A protein surface made of a helix lying beside a β-strand poses a mixed chemical problem: a binder must cover nonpolar side chains while accommodating the charges and backbone groups among them. The target here, an HMA domain-containing protein from Methanosarcinales, presents such a surface.

Target sequence: MPVESHLIRVAHNATPSQIEGILKALVGIGGRVKVVANKNIIATFNGDYAEIIKRKPGVQLVGGVNFRGRTVRKVVKRRSKAESVTPGQQ

The binder is a nanobody (VHH) of 122 residues, with this starting sequence: EVQLLESGGGEVQPGGSLRLSCAASGFTVGFSVMSWYRQAPGKQREWVSTILSDGTTNYAESVKGRFTISRDNAKNTLYLQMSSLRAEDTAVYYCAKFNPLGLIIDESSYSWGQGTLVTVKP

In silico complex, binder last:
Amino acid sequence: MPVESHLIRVAHNATPSQIEGILKALVGIGGRVKVVANKNIIATFNGDYAEIIKRKPGVQLVGGVNFRGRTVRKVVKRRSKAESVTPGQQ
Amino acid sequence: EVQLLESGGGEVQPGGSLRLSCAASGFTVGFSVMSWYRQAPGKQREWVSTILSDGTTNYAESVKGRFTISRDNAKNTLYLQMSSLRAEDTAVYYCAKFNPLGLIIDESSYSWGQGTLVTVKP
Repeated sequence: MPVESHLIRVAHNATPSQIEGILKALVGIGGRVKVVANKNIIATFNGDYAEIIKRKPGVQLVGGVNFRGRTVRKVVKRRSKAESVTPGQQ
Repeated sequence: EVQLLESGGGEVQPGGSLRLSCAASGFTVGFSVMSWYRQAPGKQREWVSTILSDGTTNYAESVKGRFTISRDNAKNTLYLQMSSLRAEDTAVYYCAKFNPLGLIIDESSYSWGQGTLVTVKP
């Protein structure tokens, strides 16, 4: 049974009630929610149930994502460090 | 204090049936999102079934048509009726109450019972 990560994009104008309904639907299919940021939800669940989530009011998009070997890839290189490496240019 | 106590596990032959019970205290089962999970030796805990507060039920594909989740609100008890049992159903079965305290949903989002062992002989 493949349980995979999915991106759920929530409408900008989704109500708190609609967001609660989306989360309850995810719980209702045994899903887990890993990240919530800026109207995006990263959740793991069996993709066979994606239509249940797609139909919830407030959902704009449900798509599969893959995080091979890692859940989050961090940028280790800092912007200010990169700028300080080449400050000598005129 | 939330307490969940599973019972009804045991040994059964392939094709057999068992009914698991989860006696709950400290909250009302009928107002809660309740789930069954199971864990076979050496495996991660696996979702089996959920009943929502409105009575809507969902099942993992591996158990659909064979298992039925239900509740008795007068007894504050959750049930799992298991039929057509197979060797791969051997596991410790856990009752779980969802605690909607945040947006992240992982194992810390639930209150768990101690589990009841179901063994299906090969």

All structures and changes in binding described here are computed, and none is measured. Numbering is sequential along each chain and follows no antibody scheme.

In the starting model, binder W47, T50 and N58 cover target residues G28 to G30 at the end of the helix, and the backbone of binder Y59 hydrogen-bonds to target Y49. The binder's CDR3 loop spans target L23 and V27 on the helix and R32 to V36 on the strand. Each variant is made from and compared with the reference, the best design up to that point, which is initially the starting design.

## Variant 1: I104T

The predicted effect of I104T on binding is strongly detrimental. In the reference, CDR3 residue I104 lies against V33, K34 and V35 of the target strand, whereas the variant cannot be placed on the target with confidence. Threonine keeps the β-branch but is smaller and carries a hydroxyl, which suggests that branching cannot substitute for nonpolar surface.

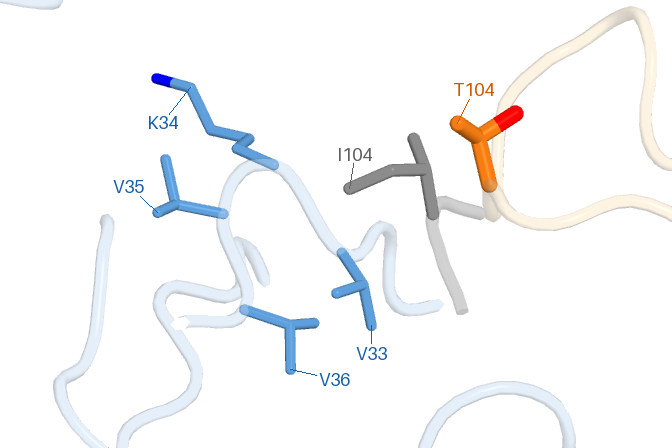
I104T is laid onto the reference pose, with the old side chain in gray, the new one in orange and target V33, K34, V35 and V36 in blue. Only one of the repeated predictions is pictured each time, with dashes for its possible hydrogen bonds; the text follows the consensus of the predictions, so the two can differ.

## Variant 2: I104F

Of the reference and the I104F variant, the better predicted binder is the reference. Phenylalanine preserves hydrophobicity beside the target strand, yet no reliable pose emerges. A broad, flat ring probably fits the space less well than the compact isoleucine.

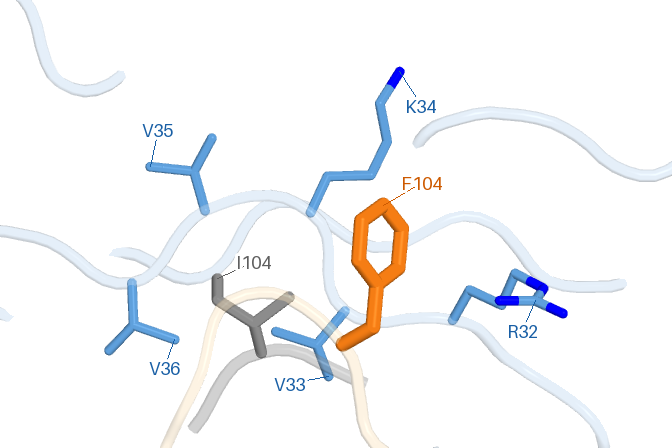
I104F is shown with target R32, V33, K34, V35 and V36.

## Variant 3: I104D

The computed outcome of I104D is a large loss of binding. Although target K34 is nearby and could in principle pair with a carboxylate, the model finds no dependable binding mode. The likely cost is that of stripping water from a charge where isoleucine makes nonpolar contact.

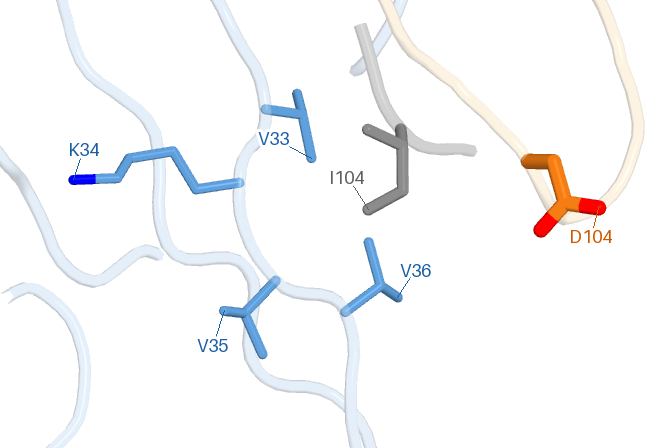
I104D is laid onto the reference pose beside target V33, K34, V35 and V36.

## Variant 4: F98M

The F98M variant is predicted to be a much weaker binder than the reference. The ring of F98, in CDR3, rests on V27 of the target helix, and with methionine the placement of the binder becomes uncertain. In this background, a flexible chain appears unable to replace the rigid aromatic contact.

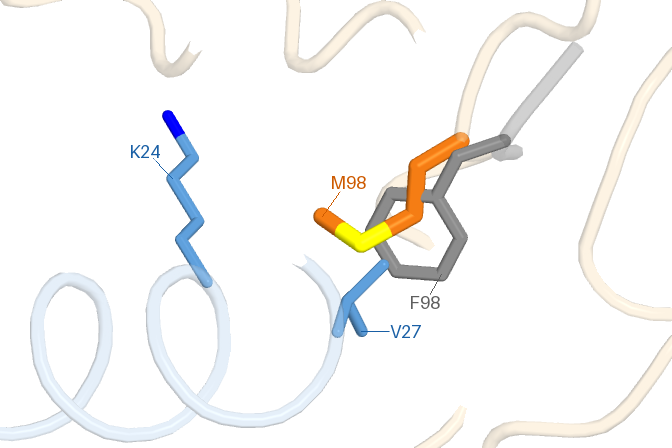
F98M is shown with target K24 and V27.

## Variant 5: L103G

When L103G is evaluated for binding, the prediction is strongly unfavorable. Binder L103 bridges target L23 on the helix and V36 on the strand, and the glycine variant has no well-defined pose. Glycine both removes the bridging side chain and loosens the backbone, and either effect could contribute.

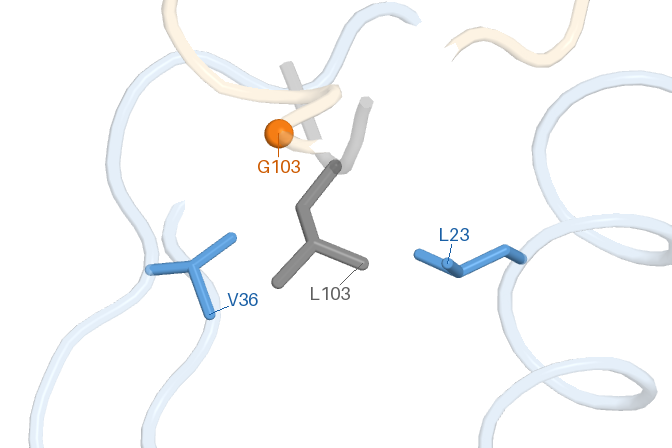
L103G is laid onto the reference pose beside target L23 and V36.

## Variant 6: I105P

The modelled effect of I105P on binding is severely detrimental. Binder I105 contacts target V27, R32 and V33, and its backbone hydrogen-bonds to that of target V33. The variant yields no trustworthy pose. Proline lacks an amide hydrogen and restricts backbone geometry, so it plausibly disrupts the pairing with the strand as well as the side-chain fit.

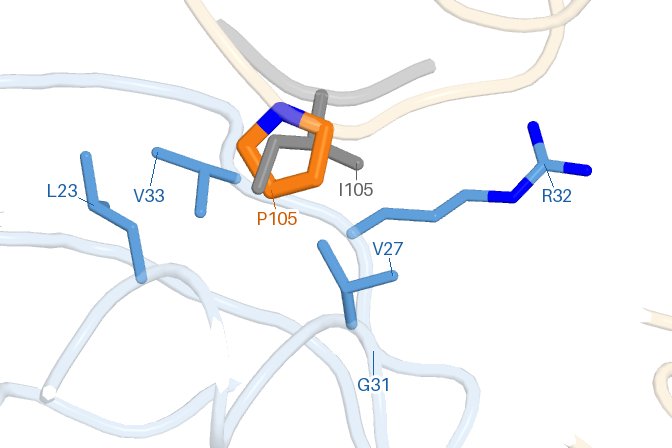
I105P is laid onto the reference pose beside target L23, V27, G31, R32 and V33.

## Variant 7: I104V

Between the reference and the I104V variant, the reference is expected to bind better. Valine is one carbon short of the isoleucine that lines the target strand, and its own contacts cannot be assigned with confidence. Valine and phenylalanine both cost less than threonine or aspartate, which suggests that this position needs nonpolar character first and the shape of isoleucine second.

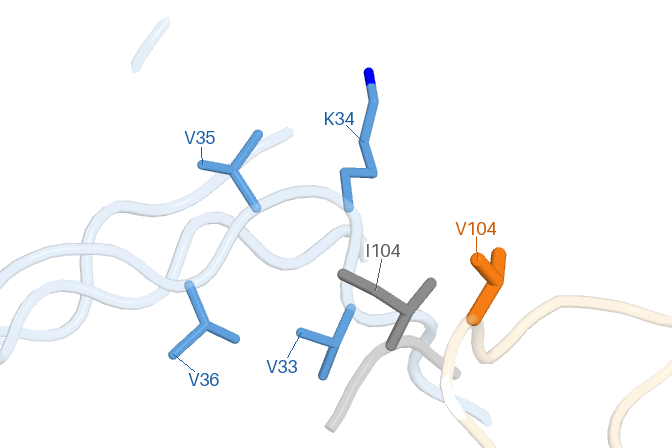
I104V is laid onto the reference pose beside target V33, K34, V35 and V36.

## Variant 8: S53D

The predicted outcome of S53D is a large gain in binding. S53, in CDR2, has no persistent partner on the target, whereas D53 forms a salt bridge with K24 of the target helix. The gain probably comes from adding a complementary charge without giving up an existing contact. S53D is carried forward, and this variant becomes the reference.

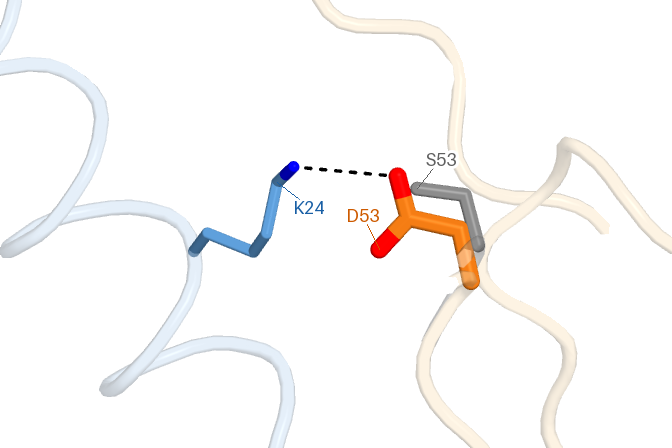
S53D is shown with target K24.

## Variant 9: Y110S

The Y110S variant is computed to be a far weaker binder than the reference. CDR3 residue Y110 only grazes target V27, yet with serine the complex is no longer confidently modelled. So light a contact does not explain the size of the loss, although the ring may help to support the loop.

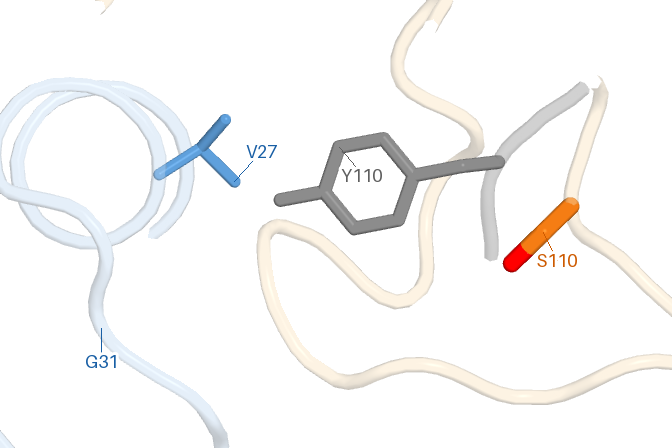
Y110S is laid onto the reference pose beside target V27 and G31.

## Variant 10: F98M

Evaluated in the background containing D53, F98M is predicted to be neutral. Methionine keeps the contact that phenylalanine makes with target V27, although binder I104 loses its contact with target V33. The same edit is very costly in the starting design, so the added salt bridge may steady the complex enough to tolerate it. The reference keeps F98.

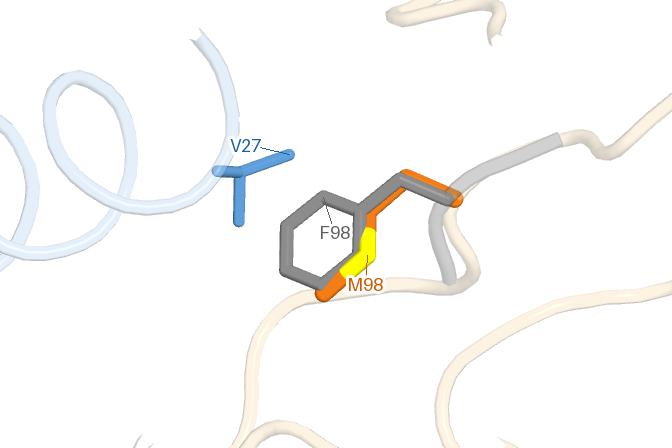
F98M is shown with target V27.

## Variant 11: F31R

The predicted effect of F31R on binding is favorable. Neither residue at this CDR1 position makes a lasting contact with the target. Elsewhere, binder V33 and T50 gain contact with target V27, and binder I104 exchanges target V35 for K34. The benefit may be indirect, and the contacts do not establish its cause. F31R joins S53D in the reference.

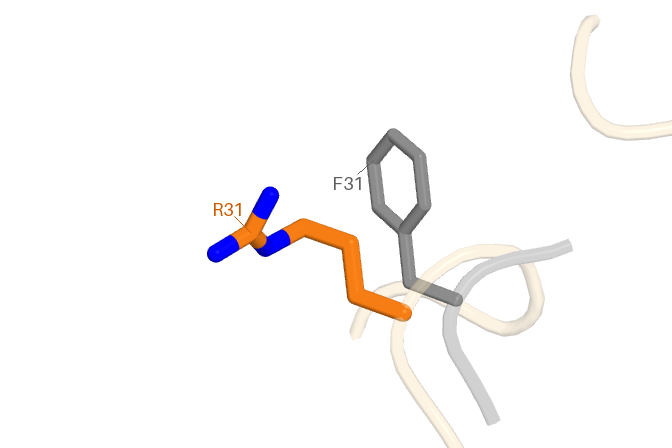
F31R is shown with no target residue close enough to be drawn.

## Variant 12: F98W

Of the reference and the F98W variant, the better predicted binder is the variant. F98 now touches target L23 and V27, and tryptophan keeps both while also reaching target K24, the partner of binder D53. The larger indole probably covers more of the helix face, where the lysine's methylene groups also offer nonpolar surface. F98W is carried into the reference.

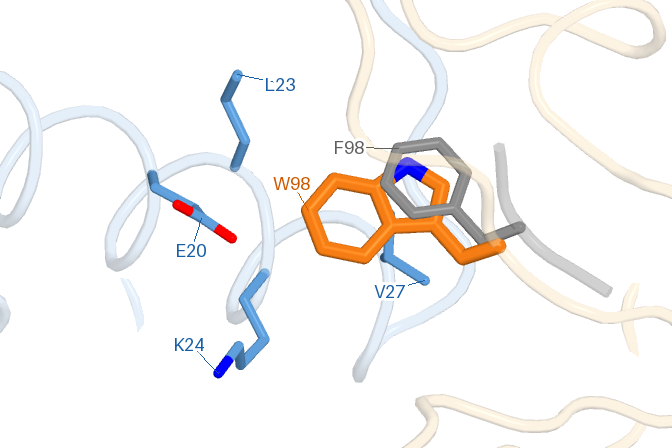
F98W is shown with target E20, L23, K24 and V27.

## Variant 13: W98V

The modelled outcome of W98V is a large loss of binding. Valine retains target V27 but gives up L23 and K24, and the binder shifts. Binder P100 and L101 meet target K24 and E20, respectively, and binder L103 trades its contact with target V36 for a backbone hydrogen bond with V35. Binder V33 leaves target K24, and binder T50 loses its hydrogen bond to the backbone of target V27. Valine seems too short to hold the original arrangement.

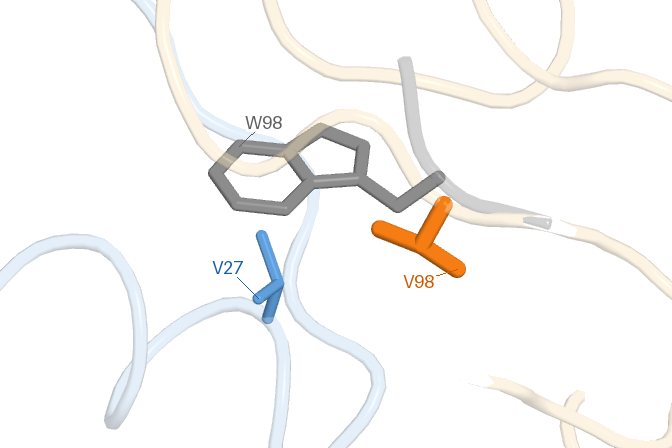
W98V is shown with target V27, with the reference binder laid onto the new pose.

## Variant 14: G102S

The G102S variant is essentially no different from the reference in predicted binding. Glycine and serine alike make only glancing contact with target L23. This CDR3 position appears to have room for a small side chain without gaining from it, and the edit is not retained.

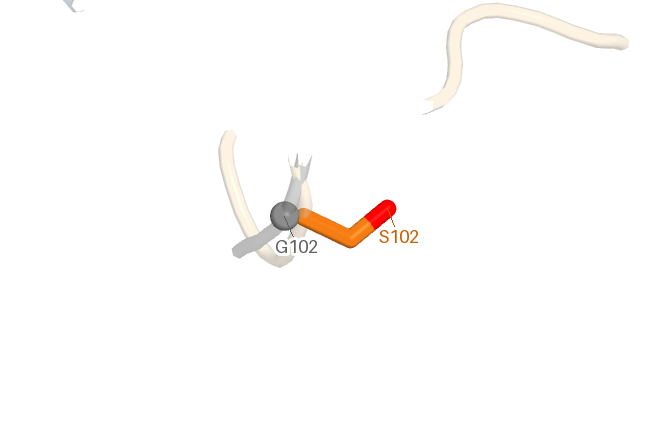
G102S is shown without target residues, as none is near enough to be drawn.

## Variant 15: L103Y

For L103Y, the computed effect on binding is judged neutral. Leucine contacts target V36 in the current reference, and tyrosine keeps that contact while extending to target I19 and I41. Together with the glycine result, this suggests that the position needs a substantial side chain but that a wider reach need not add affinity. L103 is kept.

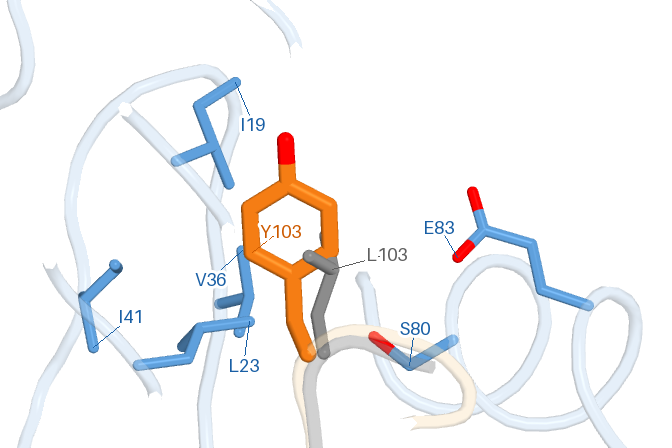
L103Y is shown with target I19, L23, V36, I41, S80 and E83, with the reference binder laid onto the new pose.

## Variant 16: P100G

The predicted effect of P100G on binding is neutral. Binder P100 brushes target E20, and glycine makes no consistent contact. Neither that marginal interaction nor the rigidity of proline seems essential at this point in CDR3. The reference is unchanged.

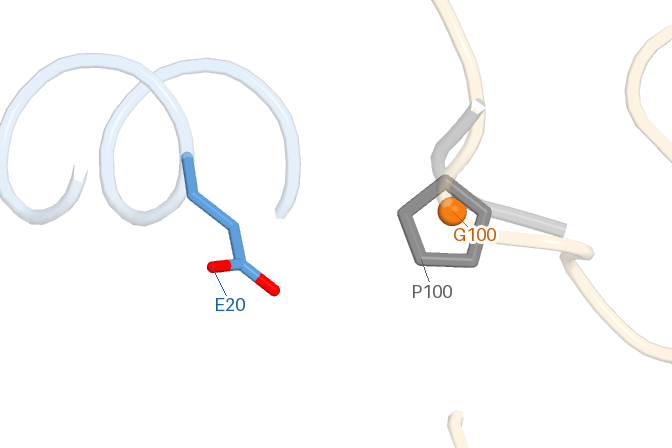
P100G is shown with target E20.

## Variant 17: V33L

Of the reference and the variant with binder edit V33L, neither is predicted to bind appreciably better. The CDR1 valine lies against target K24. Leucine adds target V27, and binder L52 gains contact with target G28. These additions may matter little because other binder residues already cover this part of the helix, and the edit is not carried forward.

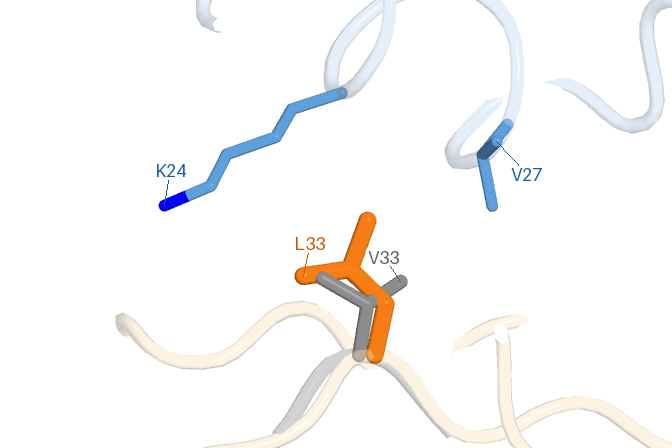
Binder edit V33L is shown with target K24 and V27.

## Variant 18: Y110S

In the background that now includes R31 and W98, the expected outcome of Y110S is again a large loss of binding. Here Y110 sits against target V27, and the serine variant again lacks a credible pose. The intervening gains do not appear to make the tyrosine dispensable.

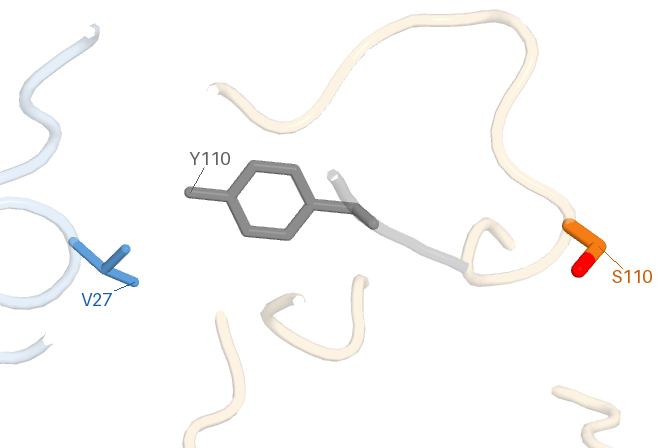
Y110S is laid onto the reference pose beside target V27.

## Variant 19: Y110W

The Y110W variant is predicted to bind much more weakly than the reference. Tryptophan still contacts target V27, but the binder moves. Binder P100 gains contact with target E20, while the hydrogen bonds from binder T50 to target V27 and from binder Y59 to target Y49 are lost, as is the contact of binder I104 with target V33. Since both serine and tryptophan fare poorly, the position probably requires a fit close to that of tyrosine.

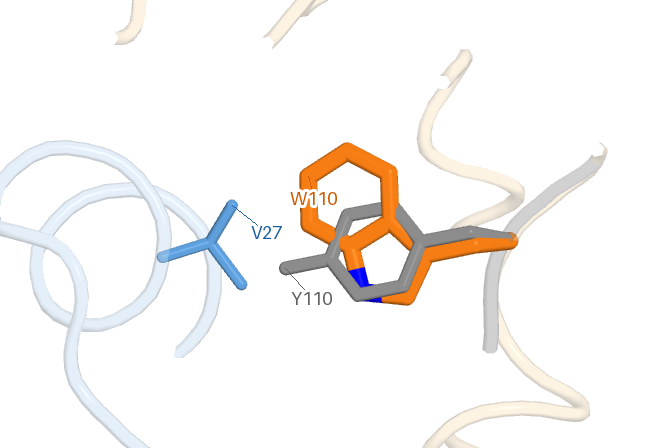
Y110W is shown with target V27, with the reference binder laid onto the new pose.

## The final design and what the target favors

The best design overall carries F31R, S53D and F98W. Its interface is modelled with confidence, and its predicted binding is far better than that of the starting design.

Final sequence: EVQLLESGGGEVQPGGSLRLSCAASGFTVGRSVMSWYRQAPGKQREWVSTILDDGTTNYAESVKGRFTISRDNAKNTLYLQMSSLRAEDTAVYYCAKWNPLGLIIDESSYSWGQGTLVTVKP

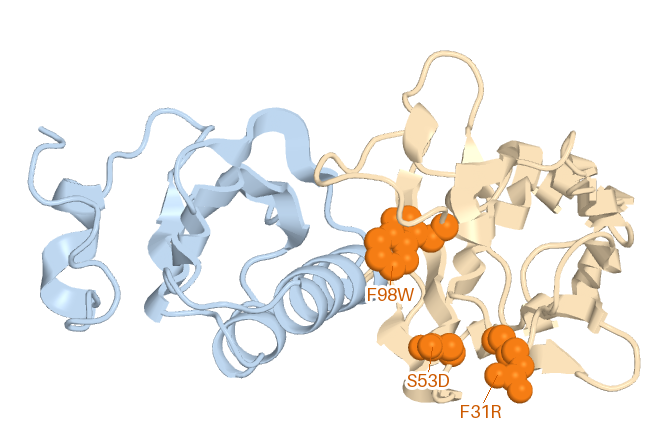
The whole final complex is shown with the target in pale blue, the binder in pale orange and the side chains that differ from the start as orange spheres.

Along the target helix, the predictions favor aromatic cover with a complementary charge beside it: binder W98 over target L23, K24 and V27, binder Y110 against target V27, and binder D53 paired with target K24. Arginine is preferred to phenylalanine at binder position 31, for no evident reason of direct contact. Binder W47, T50, N58 and Y59 also contribute contacts, but no variant tests them.

Along the target strand, the predictions favor a sizeable side chain such as leucine or tyrosine at binder position 103, isoleucine at 104, and at 105 an isoleucine whose backbone can pair with target V33. Binder positions 33, 100 and 102 tolerate the edits tried without benefit. The predictions argue against polar or acidic residues at binder position 104 (and, less strongly, valine or phenylalanine), glycine at 103, proline at 105, a short side chain at 98, and either serine or tryptophan in place of the tyrosine at 110.